Mutating a minibinder against a flavin reductase family protein

The target is a flavin reductase family protein from Deinococci, with this sequence: MVSDPLTASSAADESGGHRRVAPGLTVGELSGAAVGGREFRAALSRFATGITVVTMLGTTPDGEERPFGITVNAFLSLSLDPPLVAVSIDKRARAHATLMGATRFGVSVLAADQAPVSDHFAGRPVEPVGVPYEEYDGFPVIRGAIAQLVLRAEQRFDVGDHTLFVGRVEALRYADGAPLVYFGSAYRRLPEP

The minibinder starts from this sequence: MTEEEKELLSLMRELLAEFLEAAKNGDYEAADELKAEFKEAMDELYDYYMQMNLGNGGEAHEILYNLVLAFIRAYKRYLEERAKQ

In silico complex, binder last:
């Protein structure tokens, strides 16, 4: 069946990207106690996502309040009524302690040309870019994003080595534009028409 | 720090040392290969941090950041010395 003429006649098309979970085509597989680590991340990398920057107000050692952010691709829509979203943040992240105490946070969905912004908030040493904060609804968000959300912190859940931060969307705006995509452990762009 | 983080950081440290030696000896082919290998390990570790939404947190990130800075400085020097040839 897998080698029938219809599947074989699309061999050139199949070699171009029609690899699926099936006998003889599976690249990696784990079960039971072995599930974790690199194979867990490899499997999850098949799920294409956008990229966000979660913004917050942190306190410097001097006691000054300043915006900072963290790059997150673990963002999801939870509820329409009330309007809820969530982000999942590793407990080891610097941002984690700040978000645990935050009453508000922002989420900015990055545009296709914002890979340098993503790298910056992921802590990657890159060429200096101007930090692209702007204010929306009295809160820092990322300038040039294709969507910007300002949230009231609502709930949080301890989920293994992460905390799931649930926010109620109090303000949002969006524009047309191509998204920055994360797929296959790399930044991608949507194909052009 | 996870075992995967330790393995990648250890590999990056070895690659930096090997790059410095190749660059010192003028072995440009080896230096270029070692730079590419260092970049692959670096990208894998940053992908790990992306998928875990870890950002710039923790001890491992500080080690990674310093290794990348050291490599950037070494690579700049390598390019300068190579350009004098």
């Amino acid at each position: 069946m897998v080698s029938d003429p219809l599947t074989a006649s699309s061999a050139a098309d199949e070699s171009g990207g029609h690899r699926r979970v099936a006998p003889g085509l599976t690249v990696g597989e784990l079960s039971g106690a072995a599930v974790g680590g690199r194979e867990f991340r490899a499997a999850l990398s098949r799920f294409a996502t956008g990229i966000t920057v979660v913004t917050m107000l942190g306190t410097t050692p001097d006691g000054e309040e300043r915006p900072f952010g963290i790059t997150v691709n673990a963002f999801l829509s939870l509820s329409l009524d009330p309007p809820l979203v969530a982000v999942s943040i590793d407990k080891r992240a610097r941002a984690h302690a700040t978000l645990m105490g935050a009453t508000r946070f922002g989420v900015s969905v990055l545009a296709a040309d914002q890979a340098p912004v993503s790298d910056h908030f992921a802590g990657r040493p890159v060429e200096p870019v101007g930090v692209p904060y702007e204010e929306y609804d009295g809160f820092p968000v990322i300038r040039g994003a294709i969507a910007q959300l300002v949230l009231r912190a609502e709930q949080r859940f301890d989920v293994g080595d992460h905390t799931l931060f649930v926010g109620r969307v109090e303000a949002l705006r969006y524009a047309d534009g191509a998204p920055l995509v994360y797929f296959g452990s790399a930044y991608r762009r949507l194909p052009e028409p | 720090m996870t075992e995967e983080e330790k393995e990648l950081l250890s590999l990056m440290r070895e690659l930096l040392a090997e790059f410095l030696e190749a660059a010192k000896n003028g072995d440009y082919e080896a230096a270029d290969e070692l730079k590419a290998e260092f970049k692959e390990a670096m990208d894998e570790l940053y992908d790990y941090y992306m998928q875990m939404n870890l950002g710039n947190g923790g001890e491992a990130h500080e080690i990674l950041y310093n290794l990348v800075l050291a490599f950037i400085r070494a690579y700049k020097r390598y390019l300068e010395e190579r350009a004098k040839q």

All structures and binding effects described here come from computed predictions, not from measurements.

The first round changes binder aspartate 47 to leucine, and the predicted outcome is a loss in binding. Asp47, in the second helix, hydrogen bonds to the target's Tyr182 and Ser185, which a leucine side chain cannot do. The variant cannot be placed reliably on the target, so blaming those bonds is an inference. The starting design remains the current lead.

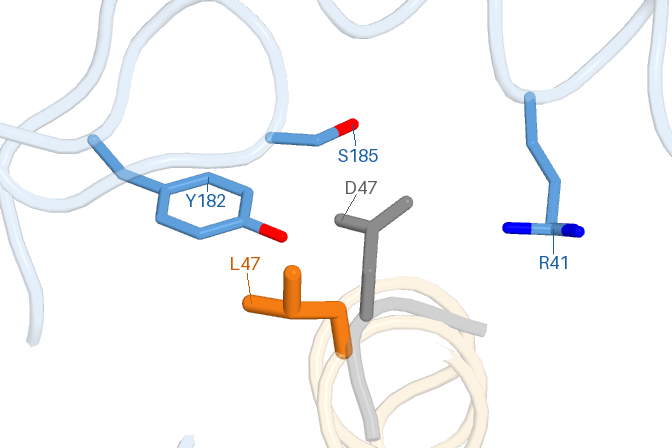
Aspartate 47 to leucine near target Arg41, Tyr182 and Ser185, with the old side chain gray, the new one orange and target residues blue. These views use one predicted model apiece and draw its polar contacts as dashes; a bond that most other predictions lack is treated as absent in the text.

The next round combines tyrosine 46 to glutamine, aspartate 47 to phenylalanine, asparagine 53 to tyrosine and leucine 54 to aspartate, a set predicted to disfavor binding strongly. In the current lead, Tyr46 and Asp47 form hydrogen bonds from the second helix, while Asn53 and Leu54, in the following loop, both meet target Asp90. Lost bonds, crowding and repulsion from Asp90 are all plausible, but no dependable model of the complex emerges to distinguish them.

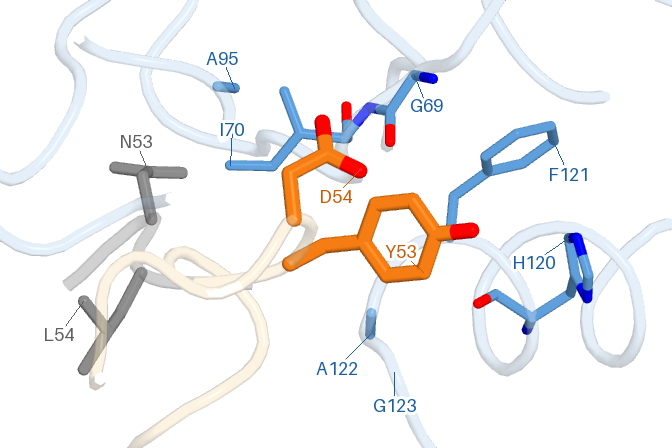
Asparagine 53 to tyrosine and leucine 54 to aspartate, overlaid on the current lead's pose near target Ile70, His120 and Phe121.

Once glutamine 51 to isoleucine and leucine 54 to serine are in the sequence, affinity is expected to be higher. Ile51, in the second helix, gives up a hydrogen bond to the backbone of target Arg41 but extends its packing to Leu44 and Ser45. Ser54 drops leucine's contacts with target Arg92 and Ala93 and hydrogen bonds to Asp90. A branched hydrocarbon beside leucine and a hydroxyl beside a carboxylate are both sensible pairings, though neither is tested alone. Both mutations enter the current lead.

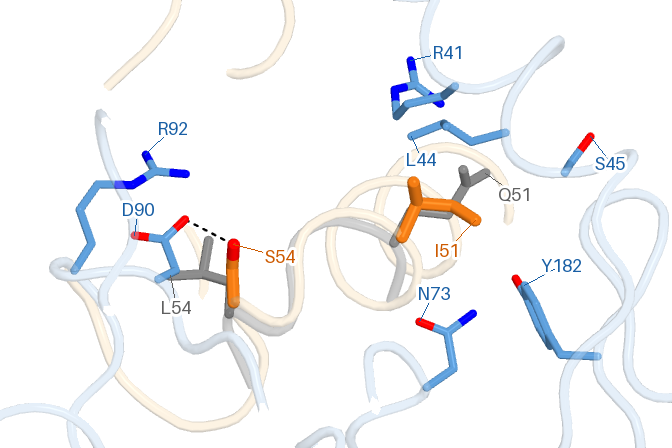
Glutamine 51 to isoleucine and leucine 54 to serine, with target Arg41, Leu44, Ser45 and Asp90.

Following tyrosine 65 to tryptophan, the binder is predicted to hold the target less tightly. Tyr65, in the third helix, rests against target Pro125, and the larger ring reaches Gly123 as well. Other contacts appear too, while binder Asn53 loses touch with target Ala74. The cause is unclear, but added contact evidently need not help, and Tyr65 stays.

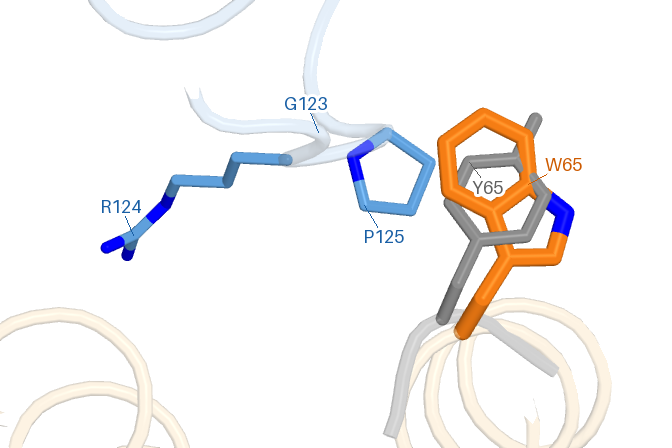
Tyrosine 65 to tryptophan beside target Gly123, Arg124 and Pro125.

Changing asparagine 56 to proline seems to help binding in the model. This loop position keeps its backbone hydrogen bond with target Arg94 and now touches Ala122, while binder Met52 gains contact with target Phe40. Proline restricts backbone rotation, so it may steady the loop in its bound shape as well as supply a nonpolar surface. Pro56 joins the current lead.

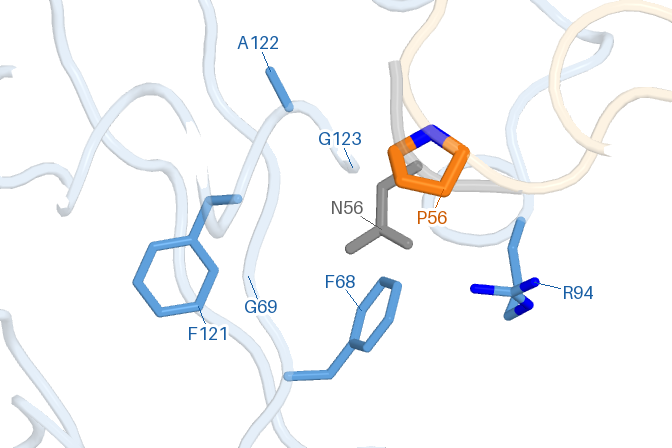
Asparagine 56 to proline, with target Arg94, Phe121 and Ala122.

The computed outcome of glutamate 4 to tryptophan is essentially no change. In the first helix, Glu4 forms a salt bridge with target Arg41, whereas tryptophan lies against the same arginine. Aromatic packing may roughly repay the lost charge pairing. The current lead keeps Glu4.

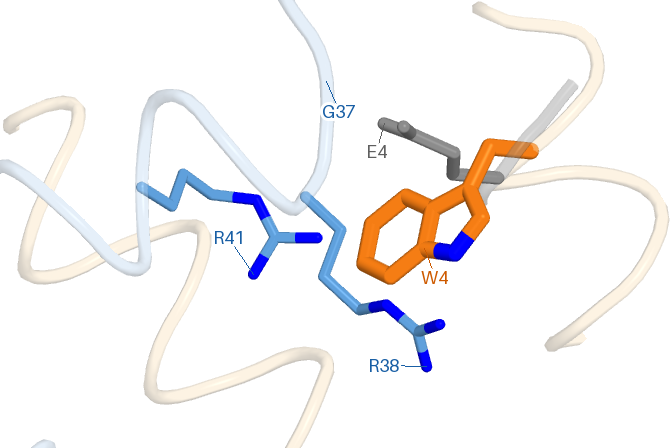
Glutamate 4 to tryptophan beside target Gly37, Arg38 and Arg41.

Together, glutamate 5 to aspartate and lysine 35 to arginine disfavor predicted binding. The first helix loses its salt bridge from position 5 to target Arg92, and the second loses the contact between position 35 and target Leu6. Both mutations preserve charge, which suggests that reach or shape matters at one site or both. Neither is kept.

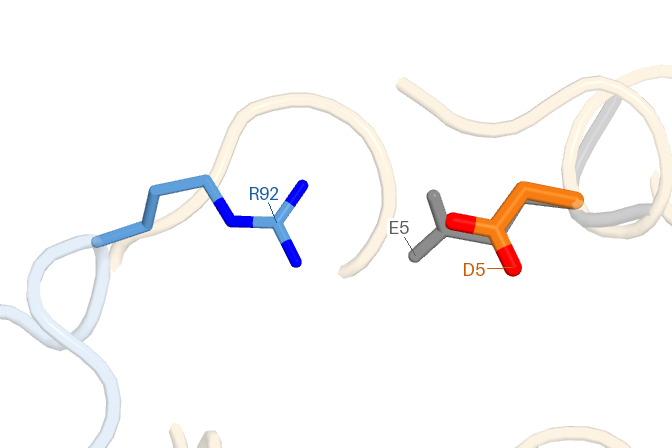
Glutamate 5 to aspartate, with target Arg92.

With lysine 76 to aspartate in the sequence, modelled affinity is about the same. Reversing this charge in the third helix removes a salt bridge to target Glu127. That pairing apparently contributes little, as is common for salt bridges exposed to water, or new contacts from binder Met50 and Asn53 offset it. The current lead is unchanged.

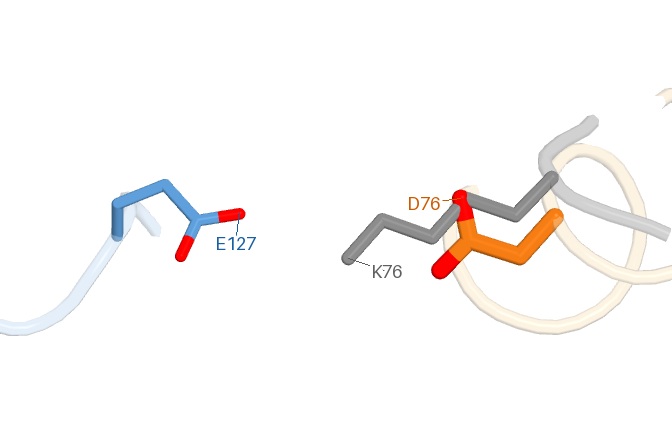
Lysine 76 to aspartate, with target Glu127.

After proline 56 to asparagine and valine 68 to serine, weaker binding is expected. Restoring asparagine preserves the backbone bond to target Arg94 but gives up the contact with Ala122. In the third helix, Ser68 still touches target Pro125, as valine does. The result agrees with proline's earlier benefit, although serine may share the blame, and both mutations are dropped.

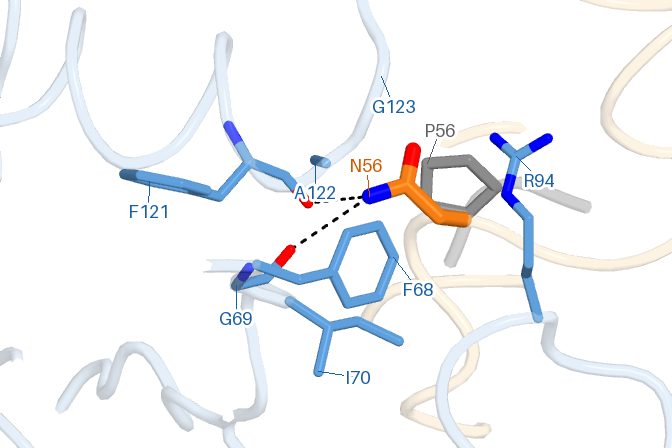
Proline 56 to asparagine near target Arg94, Ala122 and Gly123.

Pairing glutamate 5 to glutamine with serine 54 to asparagine appears to hurt predicted binding badly. Neutral Gln5 loses the salt bridge to target Arg92. Asn54 stays beside target Asp90 without hydrogen bonding to it, and neighboring binder Asn53 loses its hold on target Ala74. Polar residues thus seem not to be interchangeable here, though the cost cannot be divided between the mutations. The pair is discarded.

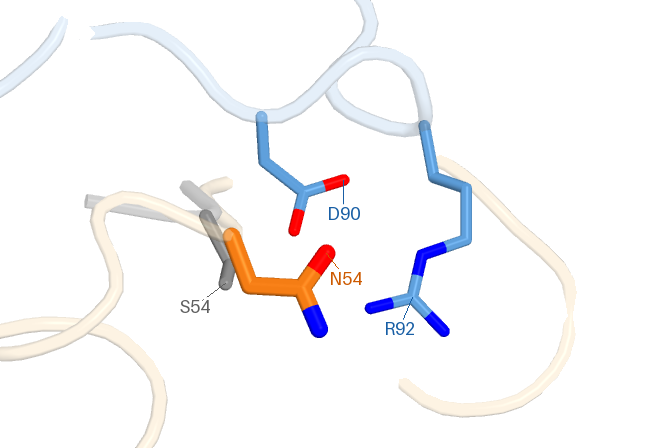
Serine 54 to asparagine beside target Asp90 and Arg92.

For glycine 57 to aspartate with tyrosine 65 to phenylalanine, the computed outcome is a large loss. Either residue at loop position 57 only grazes target Arg92 and Arg94, yet nearby Ser54 and Pro56 of the binder lose their hydrogen bonds to the target. Glycine may allow a backbone shape that aspartate resists. Phe65, however, also loses contact with target Arg124, so the loop is not the only suspect. Gly57 and Tyr65 stay.

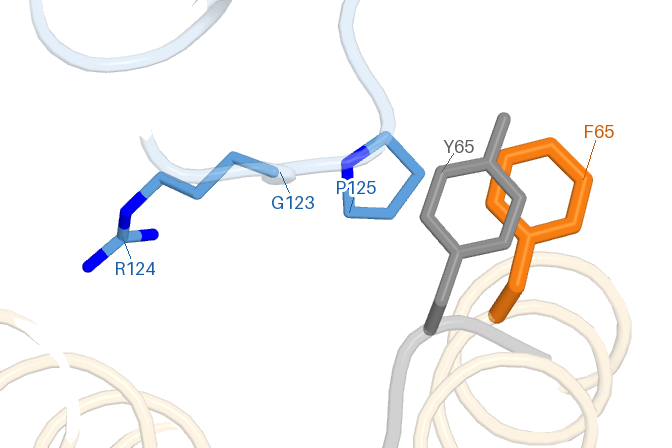
Tyrosine 65 to phenylalanine, with target Gly123, Arg124 and Pro125.

A round combining threonine 2 to aspartate, asparagine 66 to aspartate, valine 68 to threonine and lysine 84 to arginine is predicted to favor binding. Only position 68 touches the target consistently, and threonine, similar in shape to valine, meets the same Pro125. Position 2 lies near the binder's amino terminus and the others in its third helix. The contacts do not explain the gain, and all four mutations pass into the current lead as a group.

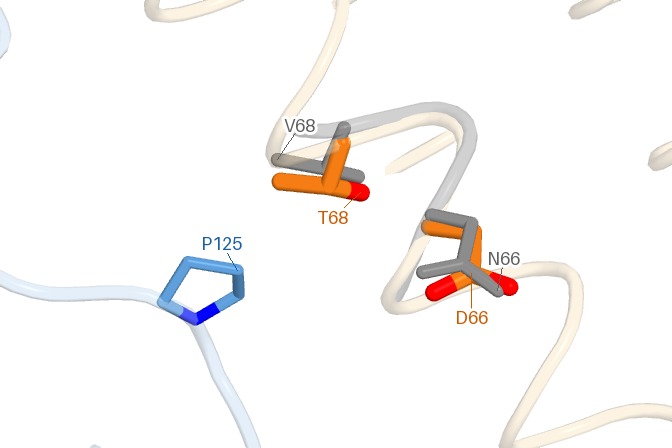
Valine 68 to threonine and asparagine 66 to aspartate, with target Pro125.

Once methionine 50 to histidine and threonine 68 to serine are introduced, expected affinity is far lower. Met50, in the second helix, nestles among target Thr71, Asn73, Tyr182 and Tyr187. Histidine keeps the tyrosine contacts, exchanges Thr71 for target Ile51 and hydrogen bonds to Asn73, but binder Asn53 loses its own bond to Asn73. Ser68 still meets target Pro125. A rigid, polar ring may suit this pocket less than flexible methionine, though serine could also contribute. Neither mutation advances.

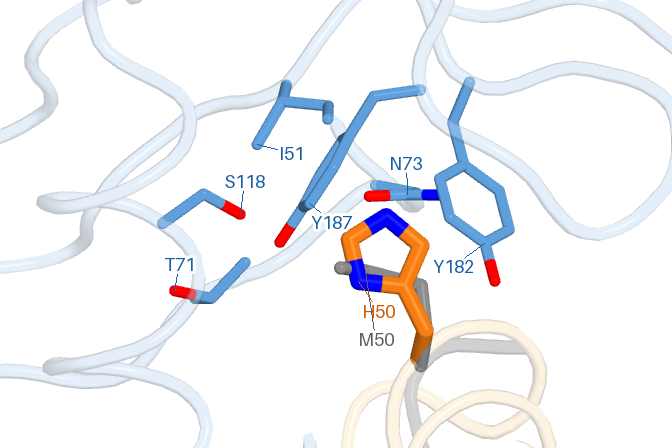
Methionine 50 to histidine among target Ile51, Thr71, Asn73, Tyr182 and Tyr187.

Following isoleucine 72 to leucine, the design is predicted to bind about as tightly as the current lead. Both side chains only brush target Pro125 from the third helix, so exchanging these isomers probably alters little at the interface. Ile72 is retained.

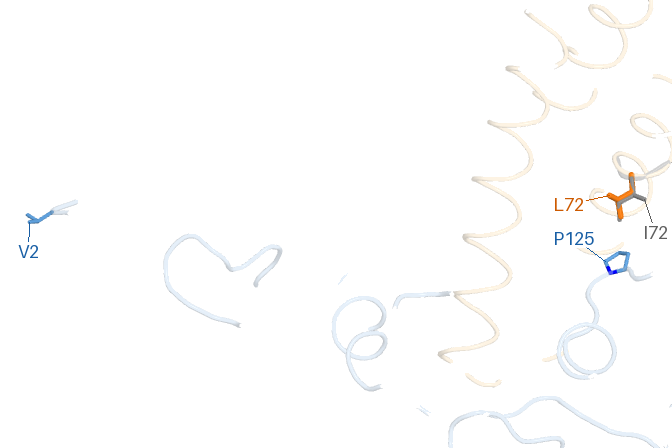
Isoleucine 72 to leucine, with target Val2 and Pro125.

Taken together, lysine 39 to tryptophan, aspartate 43 to tryptophan, methionine 50 to serine and isoleucine 72 to threonine seem to hurt modelled binding severely. Trp43 replaces a salt bridge to target Arg124 with simple packing, and little Ser50 reaches only Tyr182 of methionine's former partners. Position 39 makes no lasting contact either way, and Thr72 drifts from target Pro125. The underfilled pocket and lost charge pair are the likeliest causes, and the set is rejected.

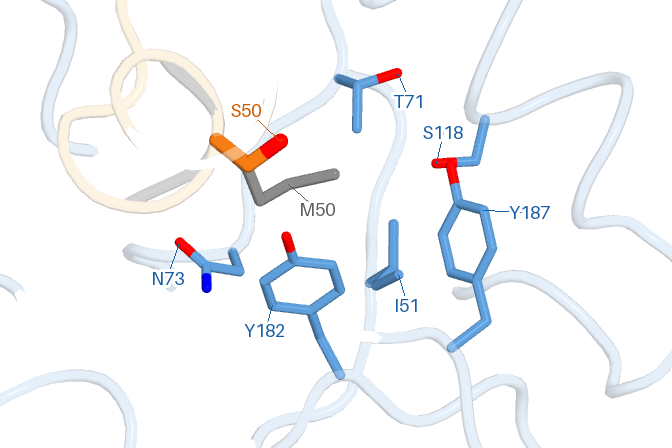
Methionine 50 to serine among target Thr71, Asn73, Tyr182 and Tyr187.

The predicted result of methionine 52 to leucine with proline 56 to glutamine is a large loss. At the end of the second helix, Leu52 keeps the contact with target Phe40 and the backbone bond to His162, but trades packing against Arg41 and His162 for Leu44. Gln56 touches target Ile70 instead of Ala122 and Gly123. Binder Asn53 also loses hydrogen bonds to target Asn73 and Ala74, suggesting that one or both mutations unsettle the loop. Met52 and Pro56 remain.

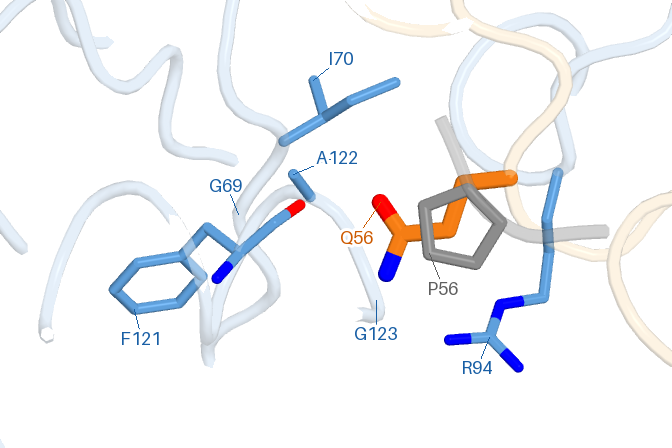
Proline 56 to glutamine near target Ile70, Arg94, Ala122 and Gly123.

Within the first helix, glutamate 4 to alanine and glutamate 5 to aspartate strongly disfavor computed binding. Ala4 loses the salt bridge to target Arg41 and scarcely reaches Arg38, while Asp5 pairs with Arg41 instead of Arg92. Binder Gly58 and Glu62 also lose their links to target Arg92 and Arg94, respectively. Unlike tryptophan earlier, alanine offers little replacement packing, which may compound the shortening at position 5. Neither mutation is adopted.

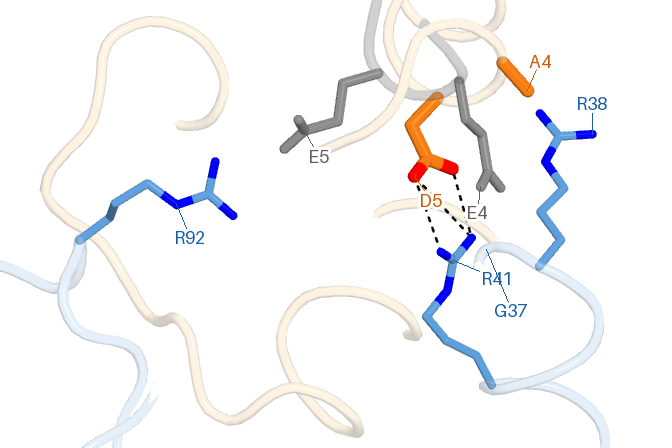
Glutamate 4 to alanine and glutamate 5 to aspartate, with target Arg38, Arg41 and Arg92.

The best design overall comes from the twelfth round and is predicted to bind far better than the start, with a confidently modelled interface. It carries Asp2, Ile51, Ser54, Pro56, Asp66, Thr68 and Arg84 in this sequence: MDEEEKELLSLMRELLAEFLEAAKNGDYEAADELKAEFKEAMDELYDYYMIMNSGPGGEAHEILYDLTLAFIRAYKRYLEERARQ

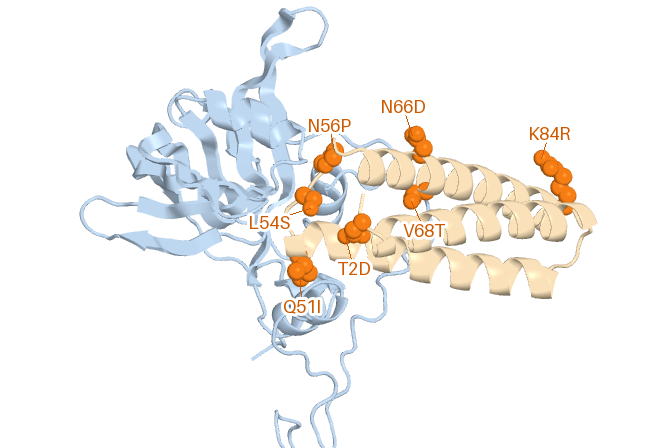
The final complex, with the target pale blue, the binder pale orange and side chains that differ from the start as orange spheres.

For this target, the predictions favor a binder whose second helix ends in nonpolar side chains: flexible Met50 against target Tyr182 and Tyr187, branched Ile51 against Leu44, and Met52 against Phe40 and His162. Nearby, binder position 47 favors a hydrogen-bonding aspartate over leucine. The preferred loop offers Asn53 to target Asn73 and Ala74, a small hydroxyl at Ser54 to Asp90, and Pro56, followed by glycine, to Ala122. Of the adopted mutations, only the proline has a benefit shown in isolation.

Around this center, the predictions favor acidic residues facing the target's arginines: Glu4 to Arg41, Glu5 to Arg92, Asp43 to Arg124, Glu44 to Arg38 and Glu62 to Arg94, although tryptophan is tolerated at position 4. Binder Tyr46, Tyr65 and Thr68 cover the target loop from Gly123 to Pro125, while binder positions 72 and 76 accept the mutations tried. The models argue against leucine at 47 and tryptophan at 65. With less certainty, because these come in combinations, they also argue against polar replacements for Met50, shortening or neutralizing Glu5, and mutations that disturb the hydrogen bonds of the binder's loop.